# A minibinder for a SNARE associated Golgi family protein

A histidine stood out on one helix of the target, a polar ring among leucine, alanine and isoleucine side chains. The target was a SNARE associated Golgi family protein from an unclassified Hydrogenobaculum, possibly a single domain of it. The binder had 64 residues and met it with two helices and a trailing loop.

Target sequence: MDIQHIAISLVKHYGYFGVFLIGFTQSIIQPIPVLPFILISNKIGLNPWMIGVVGVLSNVLGAFVSYWLGYFLGDKIASKIISRKHYIKIEALFNKYGIFAILIGEPYKAICWMAGILKFPFYRFIIATFISRTLHTIAYIFIGHFFQRIF

Starting binder: DDDLEYLQNLSKKVRKFLKKTAAALAAAAEDAADDDDDDAVAEFLRFLSYFVSFIADDGSPFAN

All structures and binding effects here were computed, not measured, and may be mistaken. Each round mutated the baseline, meaning the best design so far, and was judged against it.

## The central nonpolar contacts

Round 1 made Val14Phe in the binder's first helix, where valine rested against the target's Leu39, Ile143 and Phe147. As long as this mutation was included, the binder was predicted to fall far short of the baseline. The ring kept Ile143 and Phe147 and reached Tyr140 but left Leu39, while the binder's Leu18 came away from Ile143. The space probably suited a compact side chain, and valine stayed.

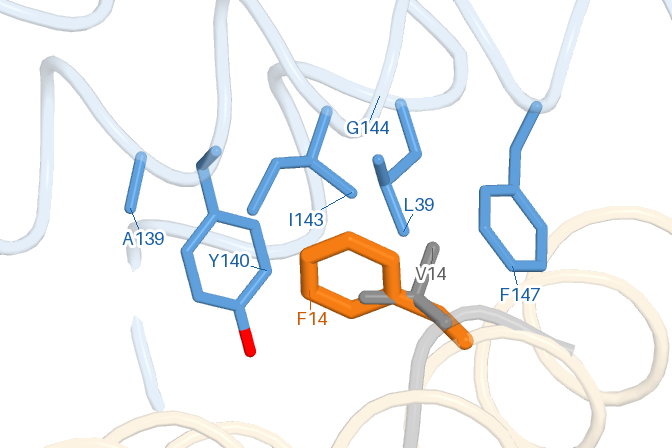
Val14Phe, with the old side chain in gray, the new one in orange and target residues, including Leu39, Tyr140, Ile143 and Phe147, in blue. Only one of the repeated predictions is pictured each time, with dashes for its possible hydrogen bonds; the description keeps to bonds found in a majority of the models.

Round 2 combined Phe51Met and Ile55Ser in the second helix. Phe51 touched the target's Leu103, Leu135 and His136, while Ile55 lay against His136, Ala139 and Tyr140 and hydrogen-bonded to Tyr140 through its backbone. The variant was expected to bind much more weakly than the baseline and was dropped. It could not be placed reliably on the target. Losing nonpolar bulk on neighboring turns may have undermined the patch, though neither mutation could be blamed alone.

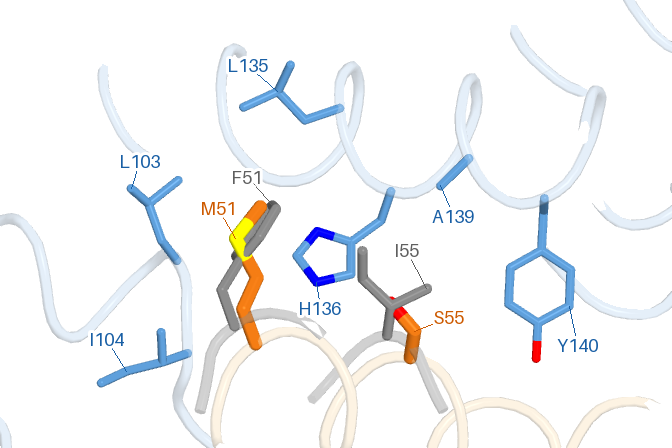
The site of Phe51Met and Ile55Ser, with the target's Leu103, Leu135, His136, Ala139 and Tyr140.

## The trailing loop and the first helix

Round 3 tried Pro61Val. This loop proline touched the target's Pro33 and made a backbone hydrogen bond to Gln4. Once the mutation was made, the modelled grip was about as tight as the baseline's. Valine preserved both interactions and also leaned on Gln4, suggesting that proline's rigid ring was not essential. With no gain, proline remained.

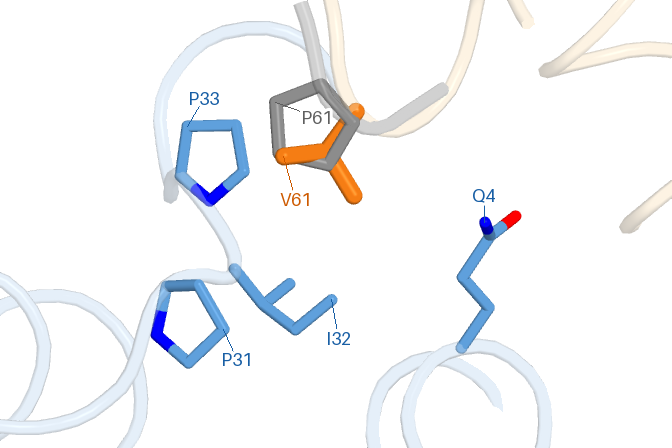
Pro61Val beside the target's Gln4, Pro31, Ile32 and Pro33.

Round 4 made Leu10Ile, at a first-helix position that contacted the target's Leu39 and Phe147. For this variant, predicted binding improved, and it became the baseline. Isoleucine held both partners and added the target's Phe151, which the binder's Tyr6 and Lys13 now touched as well. Branching closer to the backbone may have let that ring settle against the helix.

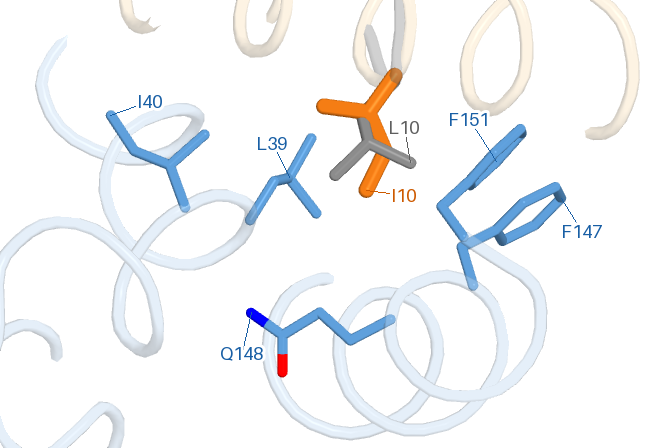
Leu10Ile among the target's Leu39, Ile40, Phe147, Gln148 and Phe151.

Round 5 returned to the loop with Pro61Phe. In the new baseline, proline lay against the target's Gln4, Ile32 and Pro33. The variant showed unchanged binding in the prediction and was not kept. Phenylalanine retained those partners, reached Pro31 and made a backbone hydrogen bond to Gln4. The position seemed to have room for different nonpolar shapes without rewarding extra size.

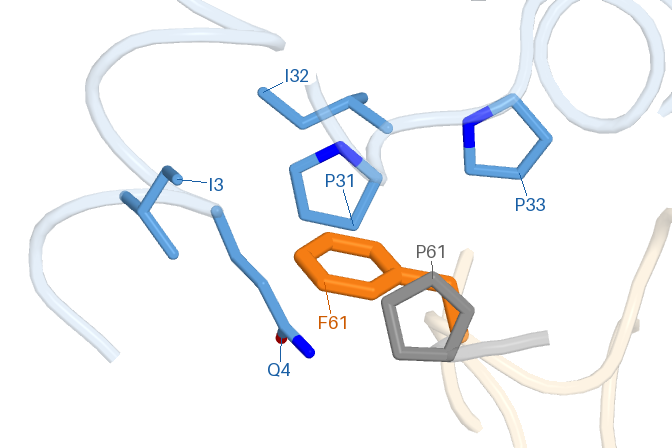
Pro61Phe with the target's Ile3, Gln4, Pro31, Ile32 and Pro33.

## The aromatic side chains and their surroundings

Round 6 introduced Phe47Tyr in the second helix, where phenylalanine nestled among the target's Tyr97, Phe100, Leu103 and Ile104. With this mutation, the binder was predicted to underperform the baseline by a wide margin, so it was discarded. Tyrosine hydrogen-bonded to the backbone of Phe100 but lost Leu103. A hydroxyl gives up contact with water when buried, and the new bond probably repaid neither that cost nor the altered packing.

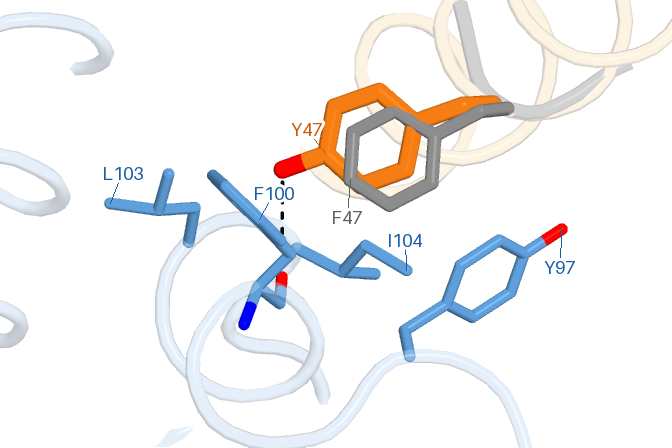
Phe47Tyr against the target's Tyr97, Phe100, Leu103 and Ile104.

Round 7 paired Ile10Trp with Phe54His. Ile10 touched the target's Leu39, Phe147 and Phe151; Phe54 spread across Leu103 through Glu106, plus Tyr108, Ile111 and His136. Weaker binding than the baseline's was expected, and the pair was rejected. Histidine hydrogen-bonded to the backbone of the target's Gly105 but left Tyr108 and Ile111. Tryptophan traded Phe151 for Gln148, and the binder's Tyr6 and Lys13 also lost Phe151. Undoing the contacts gained in round 4 was a plausible cause, although the mutations were not separated.

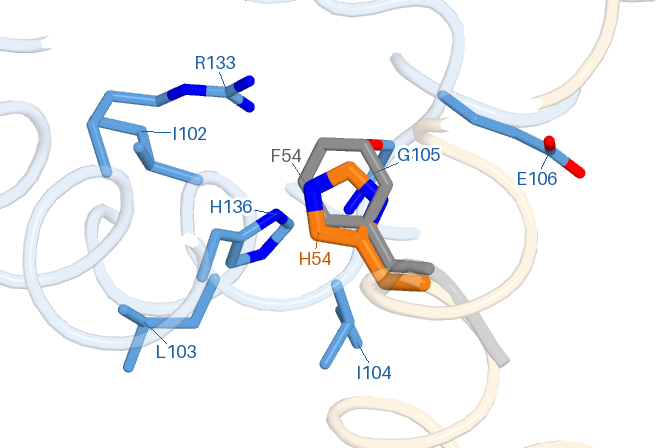
Phe54His near the target's Leu103, Ile104, Gly105, Glu106 and His136.

Round 8 made Gln8Ala and Tyr50Phe. The binder's Gln8 hydrogen-bonded to the target's Gln4, and Tyr50 rested on Ile104. Once both were changed, the computed grip was far looser than the baseline's, and neither was kept. Alanine made no stable contact, while phenylalanine still met Ile104. The missing hydrogen bond was the visible loss, but removing the tyrosine hydroxyl could also have mattered.

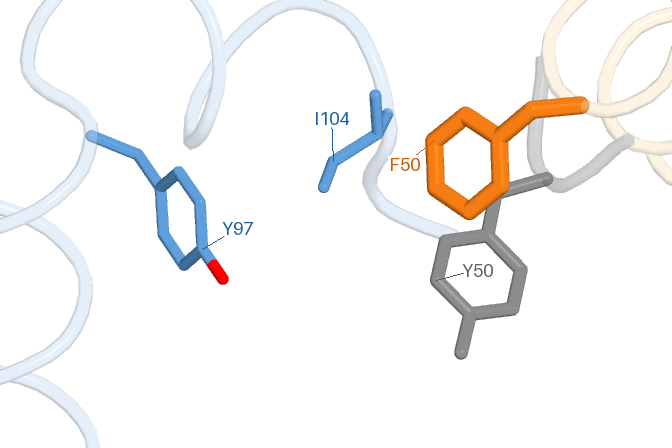
Tyr50Phe beside the target's Tyr97 and Ile104.

Round 9 combined Glu43Val and Phe62Met. In the second helix, Glu43 formed a salt bridge with the target's Lys96 and a hydrogen bond with Tyr97. In the loop, Phe62 covered the target's Gln4, Ile32, Pro33, Pro36 and Phe37. Predicted binding deteriorated sharply, and the baseline stood. Valine had no lasting partner, and methionine let go of Gln4 and Ile32. Either the lost polar links or the exchange of a broad ring for a narrow chain could have been responsible.

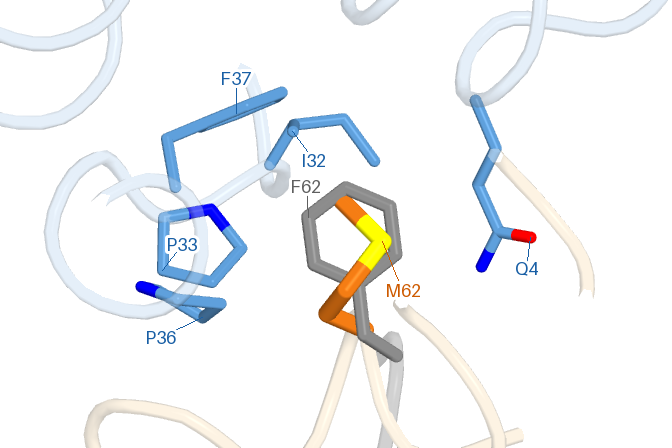
Phe62Met with the target's Gln4, Ile32, Pro33, Pro36 and Phe37.

## The second helix near the target's Glu106 and His136

Round 10 tried Phe54Gly with Gly59Val. Phe54 lay over the target's surface from Leu103 to His136 as described in round 7, and Gly59 made a backbone hydrogen bond to Tyr140. The variant showed essentially unchanged computed binding and was not adopted. Glycine only grazed Ile104, Glu106 and His136, while valine kept the hydrogen bond and added packing against Pro36 and Tyr140. Either the ring contributed little despite its reach, or valine compensated for its removal.

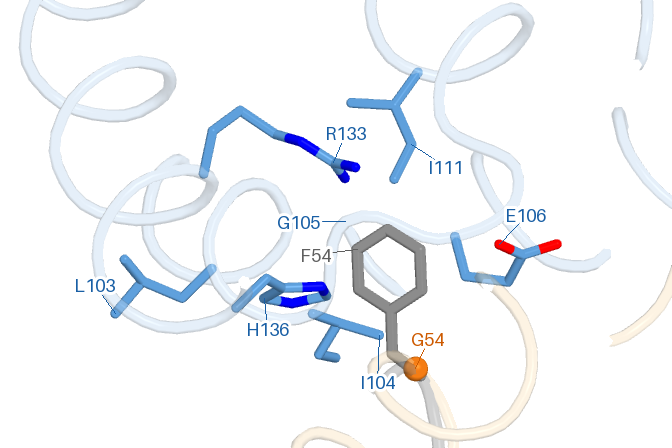
Phe54Gly with the target's Leu103, Ile104, Glu106, Ile111 and His136.

Round 11 paired Phe54Gly, again removing that broad ring, with Lys13Ser, where the first-helix lysine lay against the target's Phe147 and Phe151. With both included, the binder was predicted to outbind the baseline, and both were carried forward. Serine kept lysine's partners, Gly54 just brushed His136, and the binder's Ile10 gained the target's Gln148. A short, uncharged residue may have suited the aromatic neighbors better than lysine. The gain belonged to the pair, but it reinforced the impression that Phe54 was dispensable.

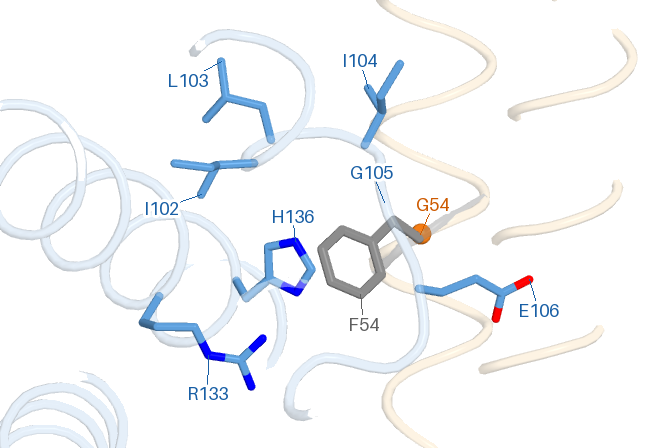
Phe54Gly near the target's Leu103, Ile104, Gly105, Glu106 and His136.

Round 12 made Phe51Pro, replacing the ring that touched the target's Leu103, Leu135 and His136. The variant was expected to bind far more weakly than the baseline and was abandoned. No trustworthy bound arrangement emerged. Proline lacks the backbone hydrogen that helical bonding requires, so damage to the second helix may have mattered more than the missing ring.

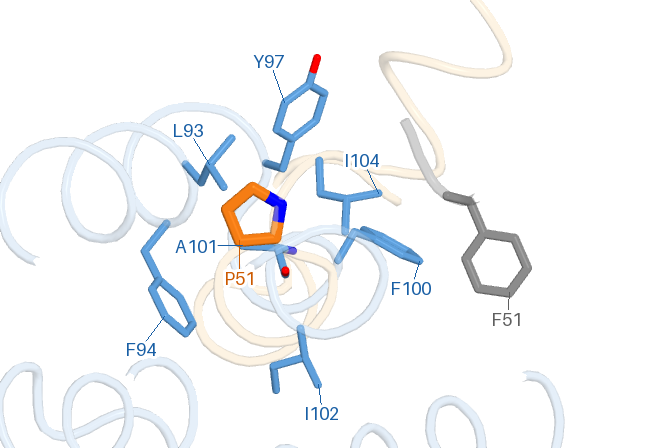
Phe51Pro laid onto the earlier design's pose, with target residues including Tyr97, Phe100 and Ile104.

## The first helix along the target's Lys12, Lys43 and Phe147

Round 13 combined Asp3Val and Ser13Phe. Asp3 formed a salt bridge with the target's Lys12, and Ser13 touched Phe147 and Phe151. Once these mutations were made, the modelled grip was looser than the baseline's, so both were dropped. Valine moved to the target's Ile8, phenylalanine found no partners beyond serine's, and the binder's Leu7 lost the target's Phe37. Forfeiting the charge pair or crowding position 13 could each have contributed.

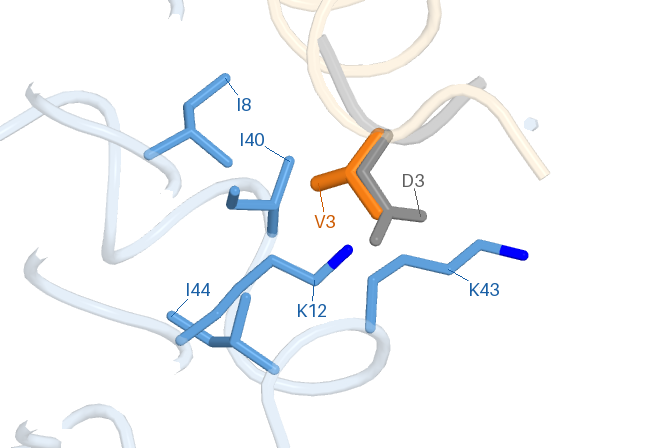
Asp3Val with the target's Ile8, Lys12, Ile40, Lys43 and Ile44.

Round 14 made Tyr6Trp and Phe17Val. Tyr6 contacted the target's Ile40, Lys43 and Phe151, and Phe17 leaned on Phe147. Binding was predicted to deteriorate greatly, and the variant was set aside. Tryptophan kept tyrosine's partners, but valine scarcely reached Phe147, and the binder's Ile10 lost the target's Gln148. Breaking the aromatic pairing at position 17 was one plausible cost, and accommodating the larger ring at position 6 was another.

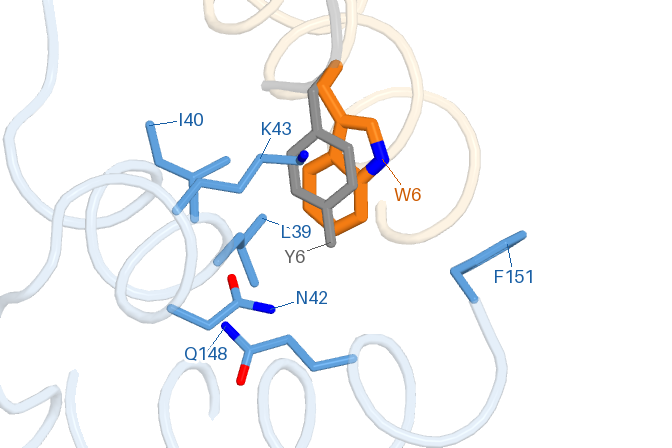
Tyr6Trp among the target's Leu39, Ile40, Lys43 and Phe151.

Round 15 tried Tyr6Lys with Tyr50Phe. The first tyrosine spanned the target's Ile40, Lys43 and Phe151, and the second sat on Ile104. The variant showed reduced binding in the calculation and was not retained. Phe50 kept Ile104, but Lys6 touched only the target's Lys43, a like charge, and the binder's Ile10 lost the target's Phe147 and Gln148. Poorer first-helix packing offered an explanation, though Tyr50Phe remained suspect after also appearing in round 8.

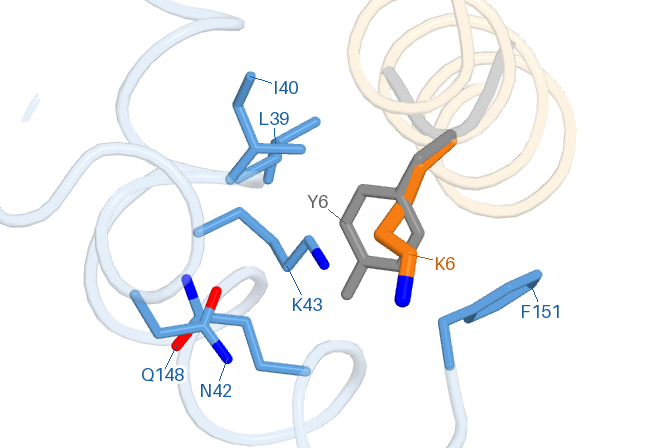
Tyr6Lys beside the target's Ile40, Asn42, Lys43 and Phe151.

## Around the target's His136 and Tyr140

Round 16 paired Tyr6Asp, at the same contact with the target's Ile40, Lys43 and Phe151, with Ile55Leu, where isoleucine met His136, Ala139 and Tyr140. With these included, the binder was predicted to underperform the baseline, which stayed in place. Leucine preserved isoleucine's contacts, including the backbone hydrogen bond to Tyr140. Aspartate formed a salt bridge with Lys43 but gave up Ile40 and Phe151. Complementary charge apparently could not replace the ring's packing, although a cost from leucine's shape was not excluded.

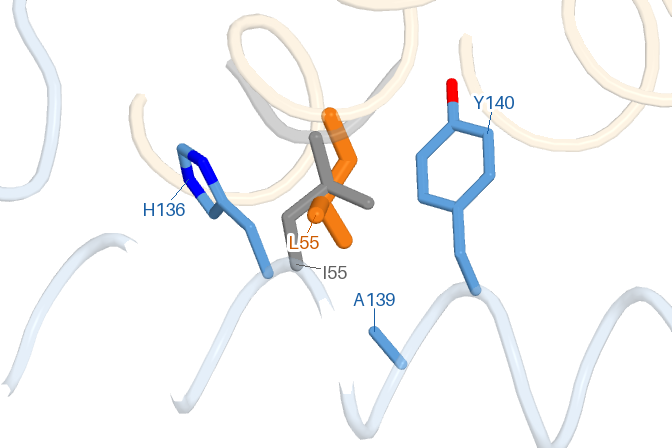
Ile55Leu against the target's His136, Ala139 and Tyr140.

Round 17 made Phe51Val and Ser60Ile. Phe51 contacted the target's Leu103, Leu135 and His136, whereas Ser60, in the loop, only skimmed Pro31 and Pro33. Binding was expected to be on par with the baseline's, and the pair was not kept. Valine shifted to the target's Ile104, and isoleucine remained as marginal as serine. An aromatic ring therefore seemed unnecessary at position 51 in this setting, supporting a backbone explanation for the proline result.

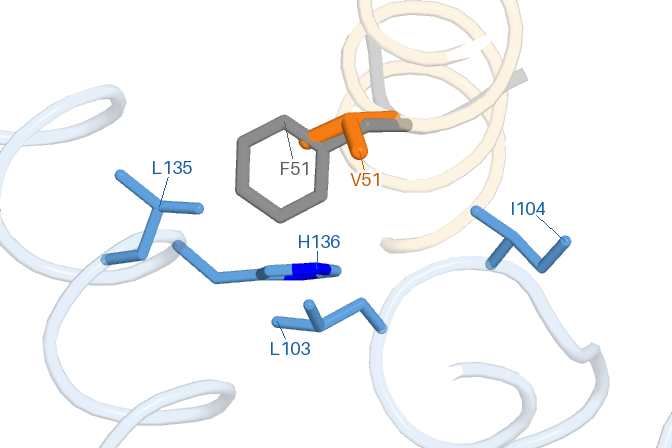
Phe51Val with the target's Leu103, Ile104, Leu135 and His136.

Round 18 tested Ser60Leu alone, at that faint contact with the target's Pro31 and Pro33. Once it was made, the predicted grip was about as tight as the baseline's, and serine stayed. Leucine also hardly met the prolines, so its added nonpolar surface presumably had little to bury against.

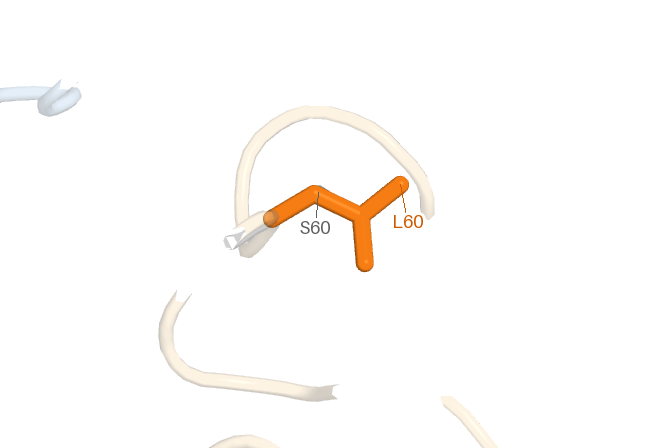
Ser60Leu, with no target residue close enough to be drawn.

Round 19 combined Ser11Trp and Asp58Leu. Ser11 lightly touched the target's Pro36 and Leu39. Asp58 formed a salt bridge with the target's Arg133, hydrogen-bonded to His136 and lay against Tyr140. Predicted binding deteriorated severely, and both mutations were rejected. Leucine contacted His136 and Tyr140 but could make neither polar interaction. Tryptophan reached Tyr140, while the binder's Gln8, Leu7 and Val14 lost the target's Gln4, Phe37 and Leu39, respectively. Lost polar pairing and a displaced first helix were both plausible causes.

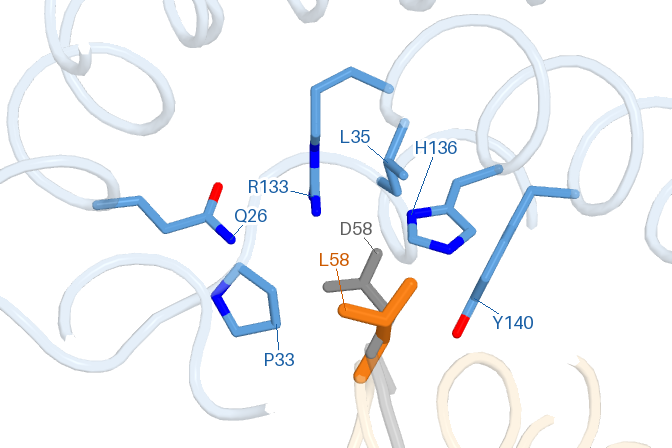
Asp58Leu near the target's Gln26, Arg133, His136 and Tyr140.

## What the target favored

The best design came from round 11 and carried Leu10Ile, Lys13Ser and Phe54Gly. Its predicted binding was far better than that of the starting design, and its interface was modelled with confidence.

Final binder: DDDLEYLQNISKSVRKFLKKTAAALAAAAEDAADDDDDDAVAEFLRFLSYFVSGIADDGSPFAN

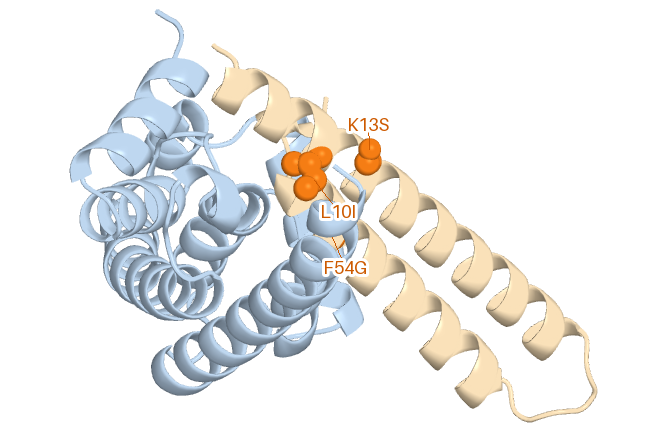
The whole final complex, with the target in pale blue, the binder in pale orange and side chains that differ from the start as orange spheres.

The predictions favored well-fitted nonpolar side chains over sheer bulk. Single mutations gave the clearest preferences: isoleucine over leucine at binder position 10, beside the target's Leu39, Phe147 and Phe151; compact valine at 14, against Leu39, Ile143 and Phe147; and a ring without a hydroxyl at 47, against Phe100, Leu103 and Ile104.

Paired mutations gave less certain support for the binder's Tyr6, Phe17, Tyr50, Ile55 and Phe62 as packing residues, and for small residues at 13 and 54. They also favored keeping the polar links from the binder's Asp3 to the target's Lys12, Gln8 to Gln4, and Asp58 to Arg133 and His136. Binder positions 60 and 61 tolerated nonpolar replacements without a predicted gain, and 51 accepted valine in the combination tried.

The predictions argued against proline at 51, a buried hydroxyl at 47 and a large ring at 14. More tentatively, they disfavored tryptophan at 10 or 11, a charged residue at 6, and trading established polar interactions for nonpolar contact.